# Reading a minibinder interface on a Gfo/Idh/MocA family oxidoreductase

The target is a Gfo/Idh/MocA family oxidoreductase from Bacillota, possibly just one domain of it: MKLGIIGAGMIVHDFLTFASEIPNLDLQAICATIAEKEVIEHLADSNNINKTYTDFKEFLLDEDVDTVYVAVPNHLHFQFSKDSLNAGKHVICEKPFTSNLREAKELFELAESKHLFYQMSKK

The starting design is a 70-residue minibinder: MSFFERMKKEAKELFKILRANGYSIDLVYLVLAIYVRREFREARNDDEDELRRLLRRILRVVEEEAEEEA

Folding the sequences together gives this model.
């Protein structure tokens, strides 16, 4: 599995502390804003992440990324998740249910139509 | 039921659901690890070594389920 990470915040730092325990996980790319460039370059060097991006469209064109971990503030989840699914990539979110049920339903339907995964496993 | 036993039960359920829907075992590993970490944090445990030990045990449960499936 070739994972691309979107974000550079505490959720990403936390994930990277246990990512090595996950079998068959290849950390292919990390994408964040231009203001976060030095942070993601440091994270990539420290965690053997193959590529860094500061342009989300370029990140989505990376054909070596098959799965995306959307680790951004909640109000950005919908747009990043939708665009990643439209690029043919599986999507995993920290909290896949937003307070907006219409958005969650749209993403589930989009993923189903493309035979892609969207959502964390529910409790 | 202990935290470990609850995670073990949920790991087997997750495996069953995702595999029945045609998702790869590698996706099961990733989703499970993120879930277990979230539950560990919600239990207010900050012991990173305990988390890693727990993850190794829980991920092995899923590996064994996958071997039986094959």
């Amino acid at each position: 599995m070739k994972l691309g990470i979107i974000g550079a915040g505490m959720i990403v730092h936390d994930f990277l502390t246990f990512a090595s325990e996950i079998p068959n996980l290849d950390l292919q790319a990390i994408c964040a804003t231009i203001a976060e460039k030095e942070v993601i370059e440091h994270l990539a060097d420290s965690n053997n992440i193959n590529k860094t991006y500061t342009d989300f469209k370029e990140f989505l064109l990376d054909e070596d990324v098959d799965t995306v971990y959307v680790a951004v503030p909640n109000h950005l989840h919908f747009q990043f998740s939708k665009d990643s699914l439209n690029a043919g990539k599986h999507v995993i979110c920290e909290k896949p249910f937003t307070s907006n049920l219409r958005e969650a339903k749209e993403l589930f339907e989009l993923a189903e139509s493309k035979h892609l995964f969207y959502q964390m496993s529910k409790k | 039921m202990s935290f470990f036993e609850r995670m073990k039960k949920e790991a087997k359920e997750l495996f069953k659901i995702l595999r029945a829907n045609g998702y790869s075992i590698d996706l099961v590993y990733l989703v499970l690890a993120i879930y277990v970490r979230r539950e560990f944090r919600e239990a207010r445990n900050d012991d990173e070594d305990e988390l890693r030990r727990l993850l190794r045990r829980i991920l092995r449960v899923v590996e064994e389920e996958a071997e039986e499936e094959a």

The site on the target combines nonpolar side chains from a helix (Phe15, Phe18), strands (Met1, Leu25, Tyr69, Ile92) and loops (Ile22, Pro23, Phe117) with polar ones such as Asp14, Glu21, Asn24, Glu94 and Lys123. The binder lays its second helix across this surface, flanked by its first and third.

All structures and changes in binding described here are computed, and none is measured. Each mutant is made from the best design so far, called the template, and compared with it. Its replacements carry forward only if it becomes the new template.

## 1. V31E

Q: What does V31E do in the binder's second helix?

A: Predicted affinity falls. Val31 lies against target Ile92, Phe117 and Met120, and the glutamate keeps only Phe117. The likely cost is placing a charge, which prefers water, on a nonpolar patch.

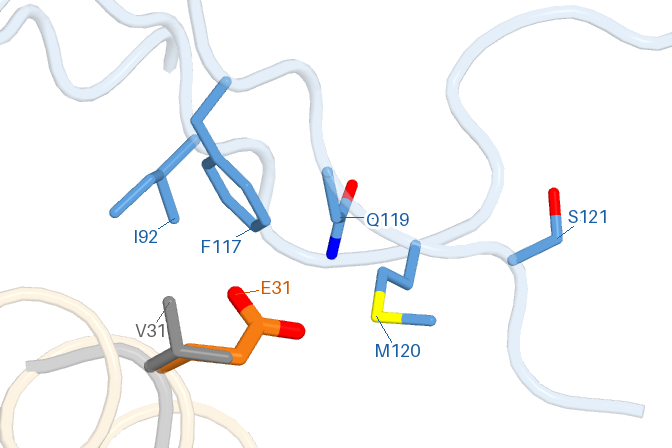
V31E beside target Ile92, Phe117 and Met120, with the old side chain gray, the new one orange and target residues blue. Here and below, any dashes link polar atoms that lie close in one sampled model; the text goes by what most predictions agree on, which may be fewer bonds.

## 2. Y35G/E42Q

Q: How does Y35G/E42Q, farther along that helix, compare?

A: Predicted affinity is essentially unchanged, and the template stays. Glycine gives up the contact between Tyr35 and target Lys123, while binder position 42 has no lasting partner as either glutamate or glutamine. The tyrosine contact appears dispensable.

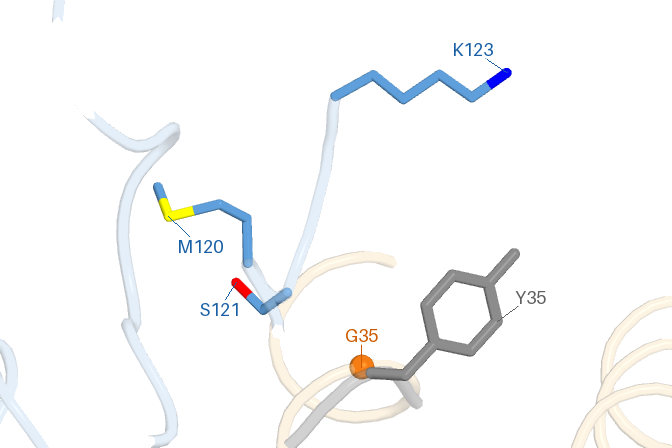
Y35G with target Met120, Ser121 and Lys123.

## 3. E39Y

Q: What follows from E39Y, also in the second helix?

A: This mutant has lower predicted affinity. Glu39 forms a salt bridge with target Lys123, whereas tyrosine settles against nothing on the target. Together with the previous mutant, this suggests that the lysine is better served by an opposite charge than by a ring.

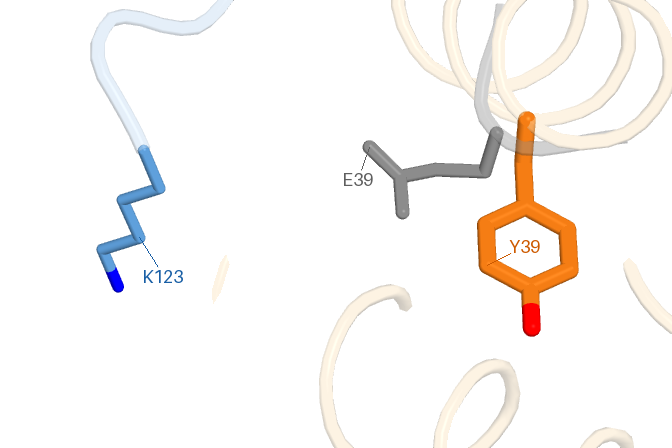
E39Y with target Lys123.

## 4. I34K

Q: What happens with I34K, midway along the second helix?

A: Predicted affinity falls sharply. Ile34 nestles against target Phe15, Tyr69 and Met120. Lysine leaves these for target Phe18 and a salt bridge with Glu94, and binder Leu30 loses target Met1 and Phe15. The new charge pair apparently cannot repay the lost hydrophobic packing.

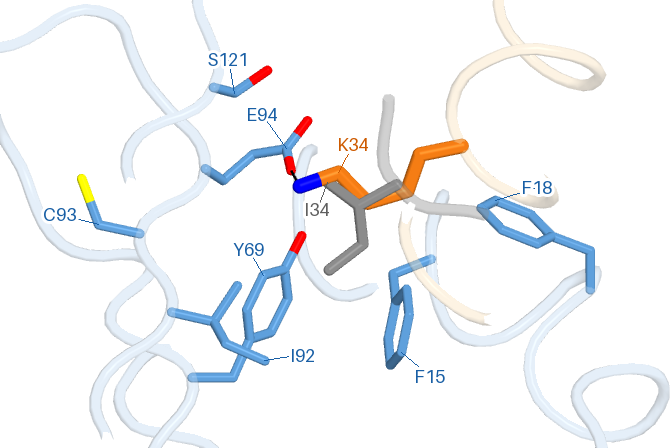
I34K among target Phe15, Phe18, Tyr69 and Glu94.

## 5. A33M/R56K

Q: How does A33M/R56K, spanning the second and third helices, fare?

A: Predicted affinity is much lower. Ala33 touches target Phe18 and Ile22, but methionine retains only Ile22. Arg56 has a salt bridge to target Glu21, which lysine merely grazes, although binder Arg52 now pairs with it. Either replacement could be responsible.

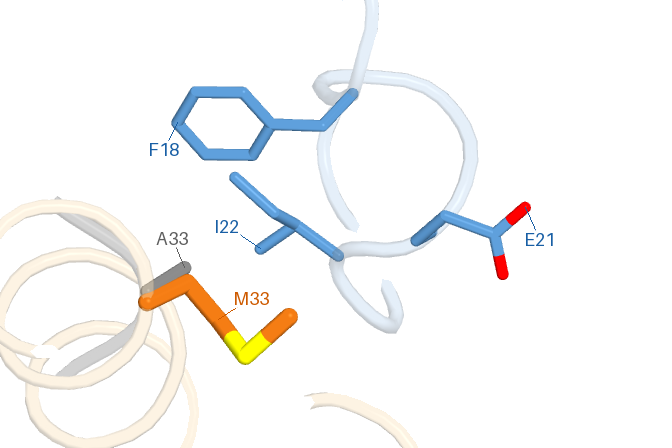
A33M with target Phe18, Glu21 and Ile22.

## 6. D26M/R41M

Q: What comes of D26M/R41M, near opposite ends of the second helix?

A: There is a steep fall in predicted affinity. In the template, Asp26 hydrogen-bonds to target Asn24 and Arg41 pairs with target Asp14. Methionine can reproduce neither interaction, but the mutant cannot be placed reliably on the target, so its contacts are unknown.

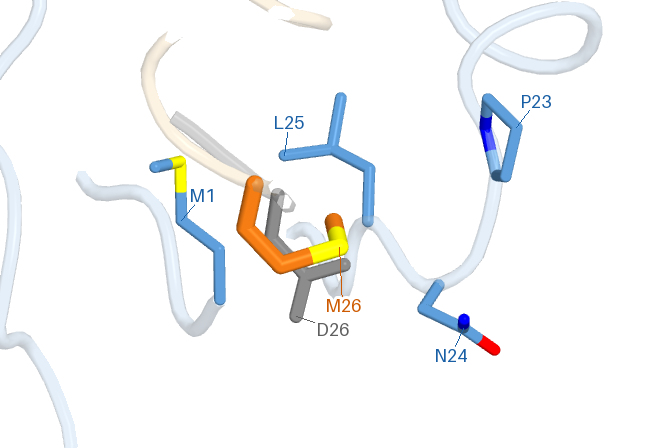
D26M with target Met1, Pro23, Asn24 and Leu25.

## 7. D26A

Q: And the single replacement D26A?

A: Predicted affinity falls a long way. Alanine still touches target Met1 but loses Asn24 and its hydrogen bond. Other contacts shift, with binder Leu30 leaving target Leu25 and binder Ala33 leaving target Phe18. The aspartate may help hold the whole helix in register.

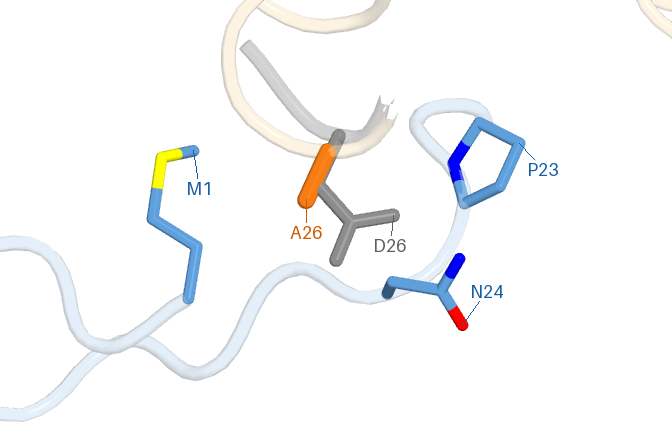
D26A with target Met1, Pro23 and Asn24.

## 8. L27I/A33V

Q: What is the effect of L27I/A33V, both in the second helix?

A: The pair leaves predicted affinity far lower. Isoleucine keeps Leu27's contacts with target Met1 and Phe117 but trades Ile92 for His90. Valine loses target Phe18, and binder Leu30 loses target Ile22 and Leu25. Both new side chains branch close to the backbone, which may disturb the helix's fit, though their shares cannot be separated.

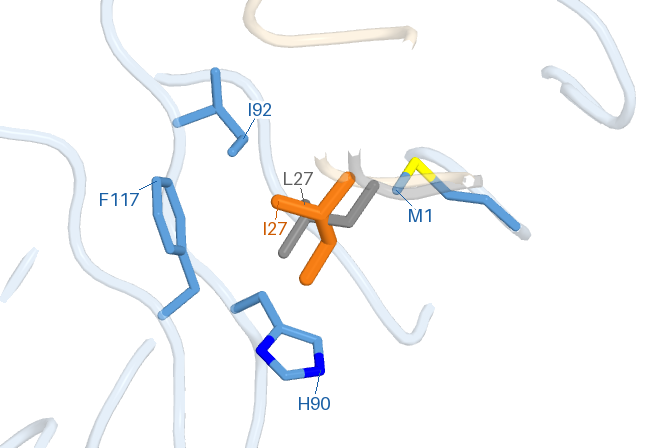
L27I with target Met1, His90, Ile92 and Phe117.

## 9. Y23F

Q: What does Y23F do in the loop before the second helix?

A: Predicted affinity rises, and this mutant becomes the template. Tyr23 touches target Phe117 and hydrogen-bonds to the backbone of target Leu116. Phenylalanine lacks the hydroxyl for that bond and instead rests against target His90, Leu116 and Phe117. The ring's fit here seems to be worth more than the hydrogen bond.

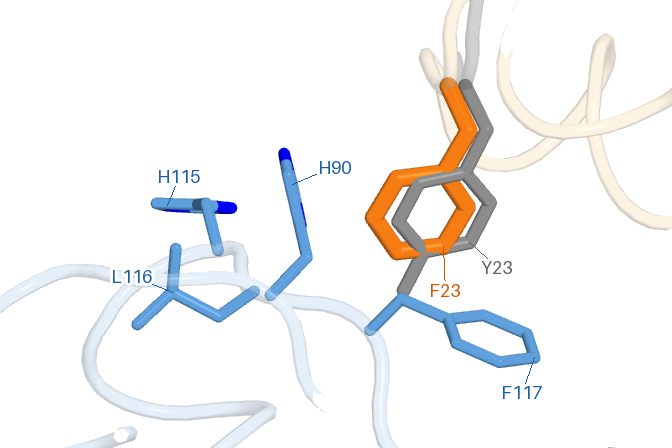
Y23F with target His90, Leu116 and Phe117.

## 10. R52K

Q: With Phe23 in place, how does R52K in the third helix fare?

A: Predicted affinity holds about level, so the replacement is not kept. Arg52 hydrogen-bonds to the backbone of target Thr17 and leans on Glu21. Lysine preserves the positive charge and the Glu21 contact, and the missing hydrogen bond seems to matter little.

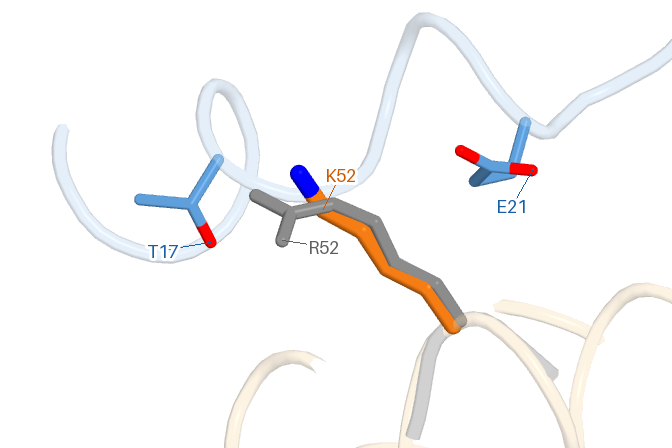
R52K with target Thr17 and Glu21.

## 11. I34A/L59A

Q: What does I34A/L59A do across the second and third helices?

A: Predicted affinity falls steeply. In this template Ile34 sits against target Phe15 and Tyr69, while Leu59 only skims target Glu21, Ile22 and Pro23. No trustworthy bound arrangement emerges for the mutant. Emptying the space at binder position 34 is a plausible cause, but it is not tested alone.

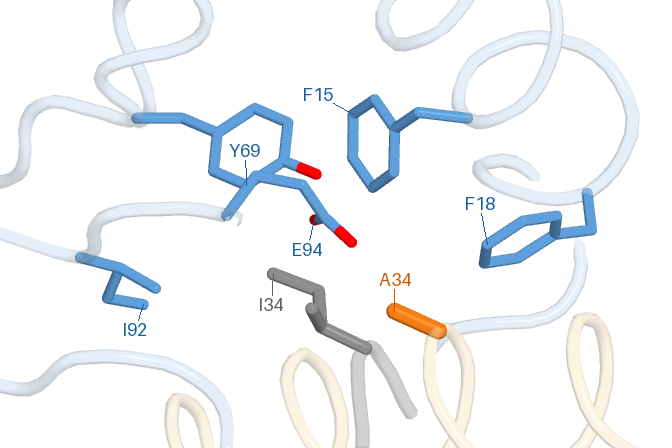
I34A with target Phe15, Phe18, Tyr69 and Ile92.

## 12. R56F

Q: How does R56F, in the third helix, compare?

A: Predicted affinity is lower. Arg56 lies along target Glu21 and forms a salt bridge with it, while phenylalanine finds no stable partner. Binder Arg41 also loses its pairing with target Glu94. The long, charged arginine seems the better match for Glu21.

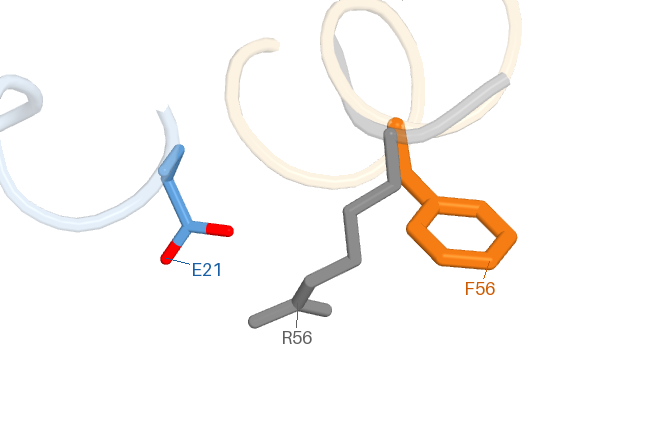
R56F with target Glu21.

## 13. A33V

Q: What does A33V do by itself?

A: It gives a fall in predicted affinity. Valine touches target Phe18 and Ile22 just as alanine does, so its own contacts do not explain the result. Elsewhere, binder Leu30 loses target Leu25 and binder Arg41 loses target Glu94. Perhaps the extra bulk nudges the helix out of position.

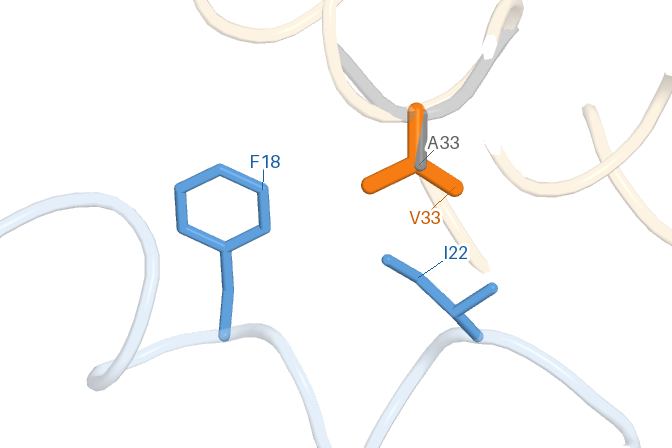
A33V with target Phe18 and Ile22.

## 14. A33F/R38T

Q: Where does A33F/R38T, within the second helix, come out?

A: Predicted affinity is far below the template's. Phenylalanine keeps target Ile22 but exchanges Phe18 for Glu21, and binder Arg56 no longer lies along that glutamate. Binder position 38 only brushes target Glu94, before and after. Crowding at position 33 would fit the earlier mutants, though a cost from R38T cannot be excluded.

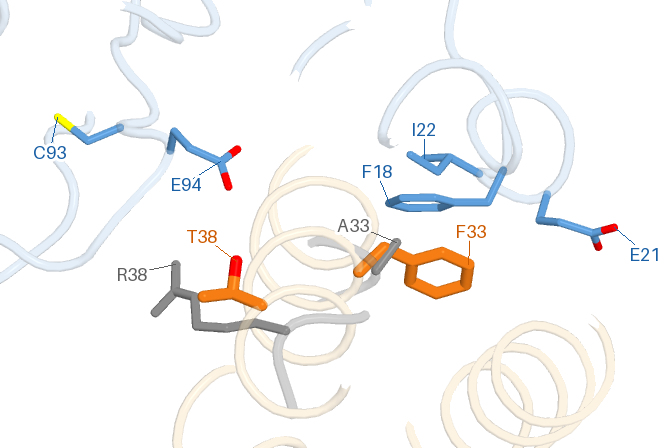
A33F/R38T with target Phe18, Glu21, Ile22 and Glu94.

## 15. L27F/V31E

Q: What about L27F/V31E, one helical turn apart?

A: Predicted affinity falls. Phenylalanine adds target Thr67, Val91, Ile92 and Gln119 to Leu27's partners, and glutamate trades Val31's contact with target Phe117 for Gln119. Binder Leu18 loses target Phe117, and binder Phe23 loses target His90 and Leu116. The larger ring may displace its neighbors, but V31E is unfavorable alone on the starting design and could account for the result.

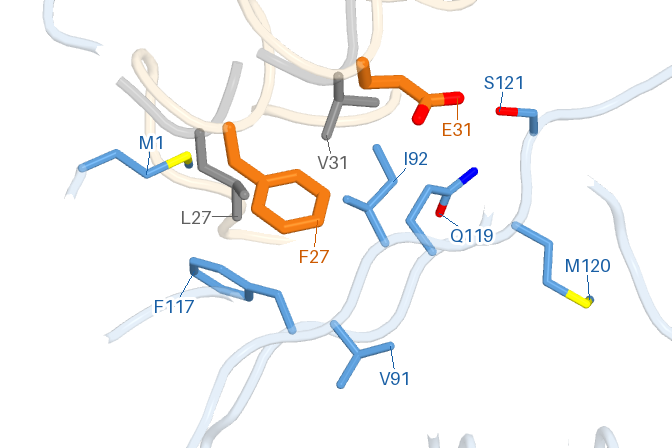
L27F/V31E with target Met1, Val91, Ile92, Phe117 and Gln119.

## 16. L18E/I34A

Q: How does L18E/I34A, in the first and second helices, perform?

A: Predicted affinity is much lower. Binder Leu18 normally covers target Phe117, and Ile34 meets target Phe15 and Tyr69. The mutant's position on the target is too uncertain to read contacts from. Both mutants containing I34A share this problem, which casts suspicion on it without clearing L18E.

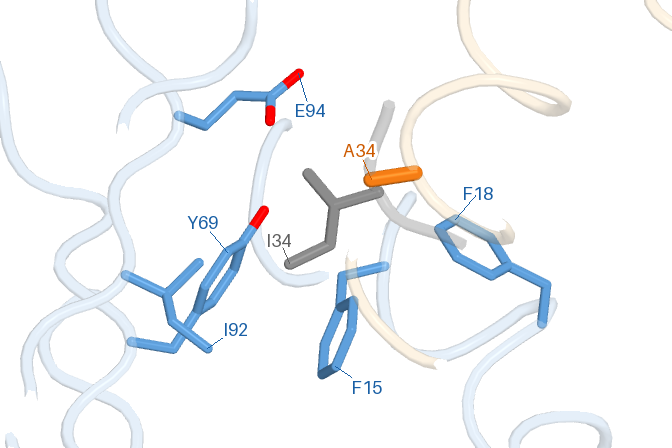
I34A with target Phe15, Tyr69, Ile92 and Glu94.

## 17. S24D/I34H

Q: What results from S24D/I34H, in the loop and the second helix?

A: A large fall in predicted affinity follows. Aspartate loses Ser24's faint contact with target Met1. Histidine keeps target Phe15 and Tyr69, adds Phe18, and hydrogen-bonds to Tyr69 and Glu94. However, binder Leu18 loses target Phe117, and binder Phe23 loses target His90 and Leu116. The new bonds may come at the expense of the overall fit, although neither replacement is isolated.

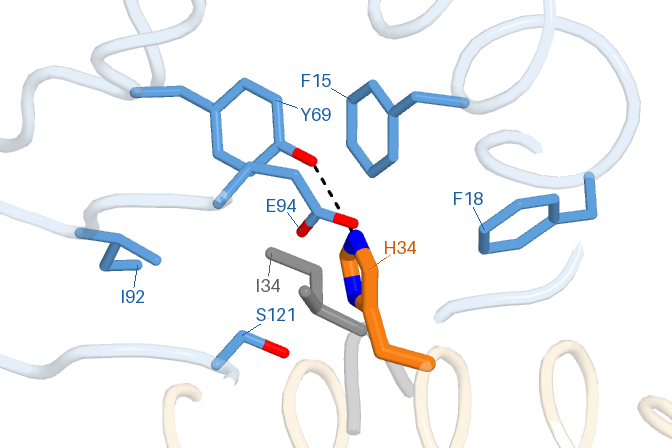
I34H with target Phe15, Phe18, Tyr69 and Glu94.

## 18. A33V/L59I

Q: How does A33V/L59I, in the second and third helices, compare?

A: This mutant is lower in predicted affinity. Valine holds target Ile22 but not Phe18, while isoleucine settles against target Pro23, which Leu59 only skims. Since A33V alone gives a similar outcome, L59I shows no clear effect of its own.

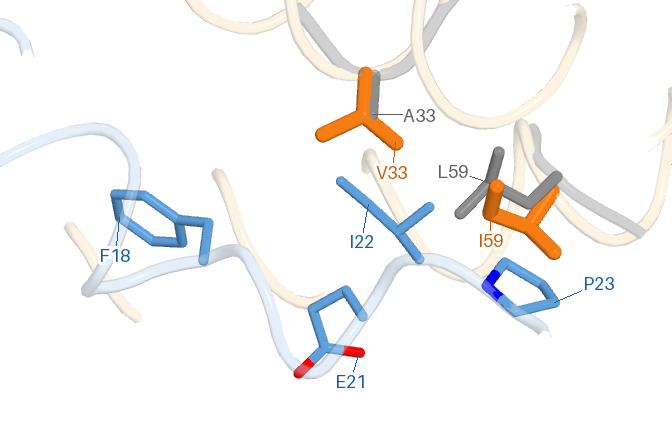
A33V/L59I with target Phe18, Glu21, Ile22 and Pro23.

## 19. R52K/L59F

Q: What does R52K/L59F do in the third helix?

A: Predicted affinity is higher, and both replacements enter the template. Lys52 again keeps target Glu21 and gives up the hydrogen bond to Thr17. Phe59 lies firmly across target Glu21, Ile22 and Pro23, where leucine makes only glancing contact, and binder Leu51 gains target Phe18. Because R52K alone changes little, the gain probably comes from the ring covering this surface.

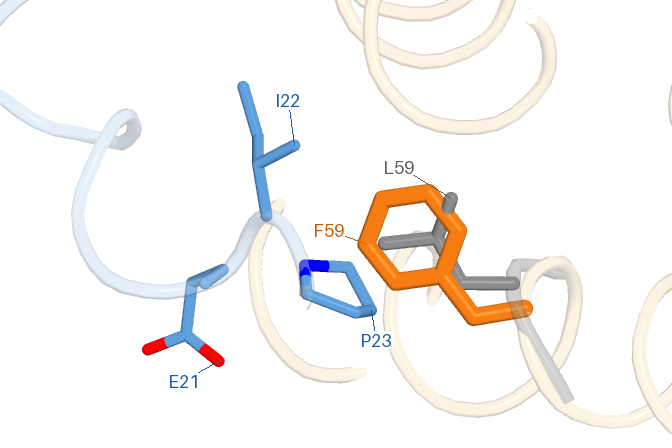
L59F with target Glu21, Ile22 and Pro23.

## What this target wants from a binder

The best design overall carries Y23F/R52K/L59F and has higher predicted affinity than the start, with a confidently modelled interface: MSFFERMKKEAKELFKILRANGFSIDLVYLVLAIYVRREFREARNDDEDELKRLLRRIFRVVEEEAEEEA

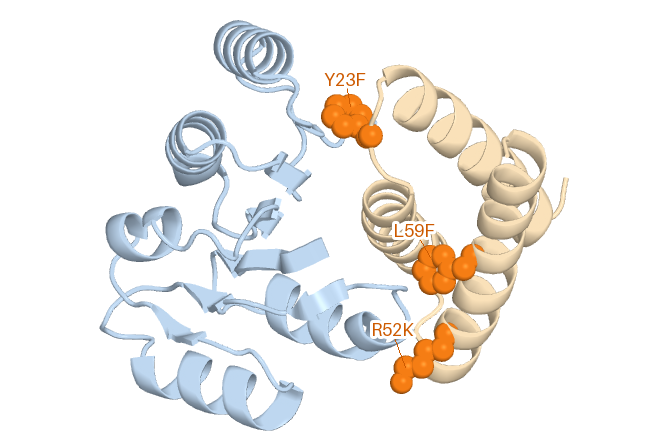
The final complex, with the target pale blue, the binder pale orange and the side chains that differ from the start as orange spheres.

The predictions favor a nonpolar center on the binder's second helix, with Val31 against target Ile92 and Phe117, Ile34 against target Phe15 and Tyr69, and a small Ala33 facing target Phe18 and Ile22. Binder Leu27 and Leu30 complete this face, though Leu27 is never varied alone and Leu30 not at all. At either side, the predictions favor phenylalanine: at binder position 23 against target His90, Leu116 and Phe117, and probably at 59 across target Glu21, Ile22 and Pro23.

Around that center they favor matched polar partners, namely binder Asp26 for target Asn24, binder Glu39 for target Lys123 and binder Arg56 for target Glu21. Binder Arg37 and Arg41 also pair with target Asp14, but their individual worth is untested. Binder positions 35, 42 and 52 appear tolerant of the changes tried.

The predictions argue against charge at binder positions 31 and 34, extra bulk at 33, and stripping the polar groups from 26, 39 or 56. They also suggest judging a new hydrogen bond or salt bridge by what it displaces, since those gained at position 34 come with lost packing and much lower predicted affinity.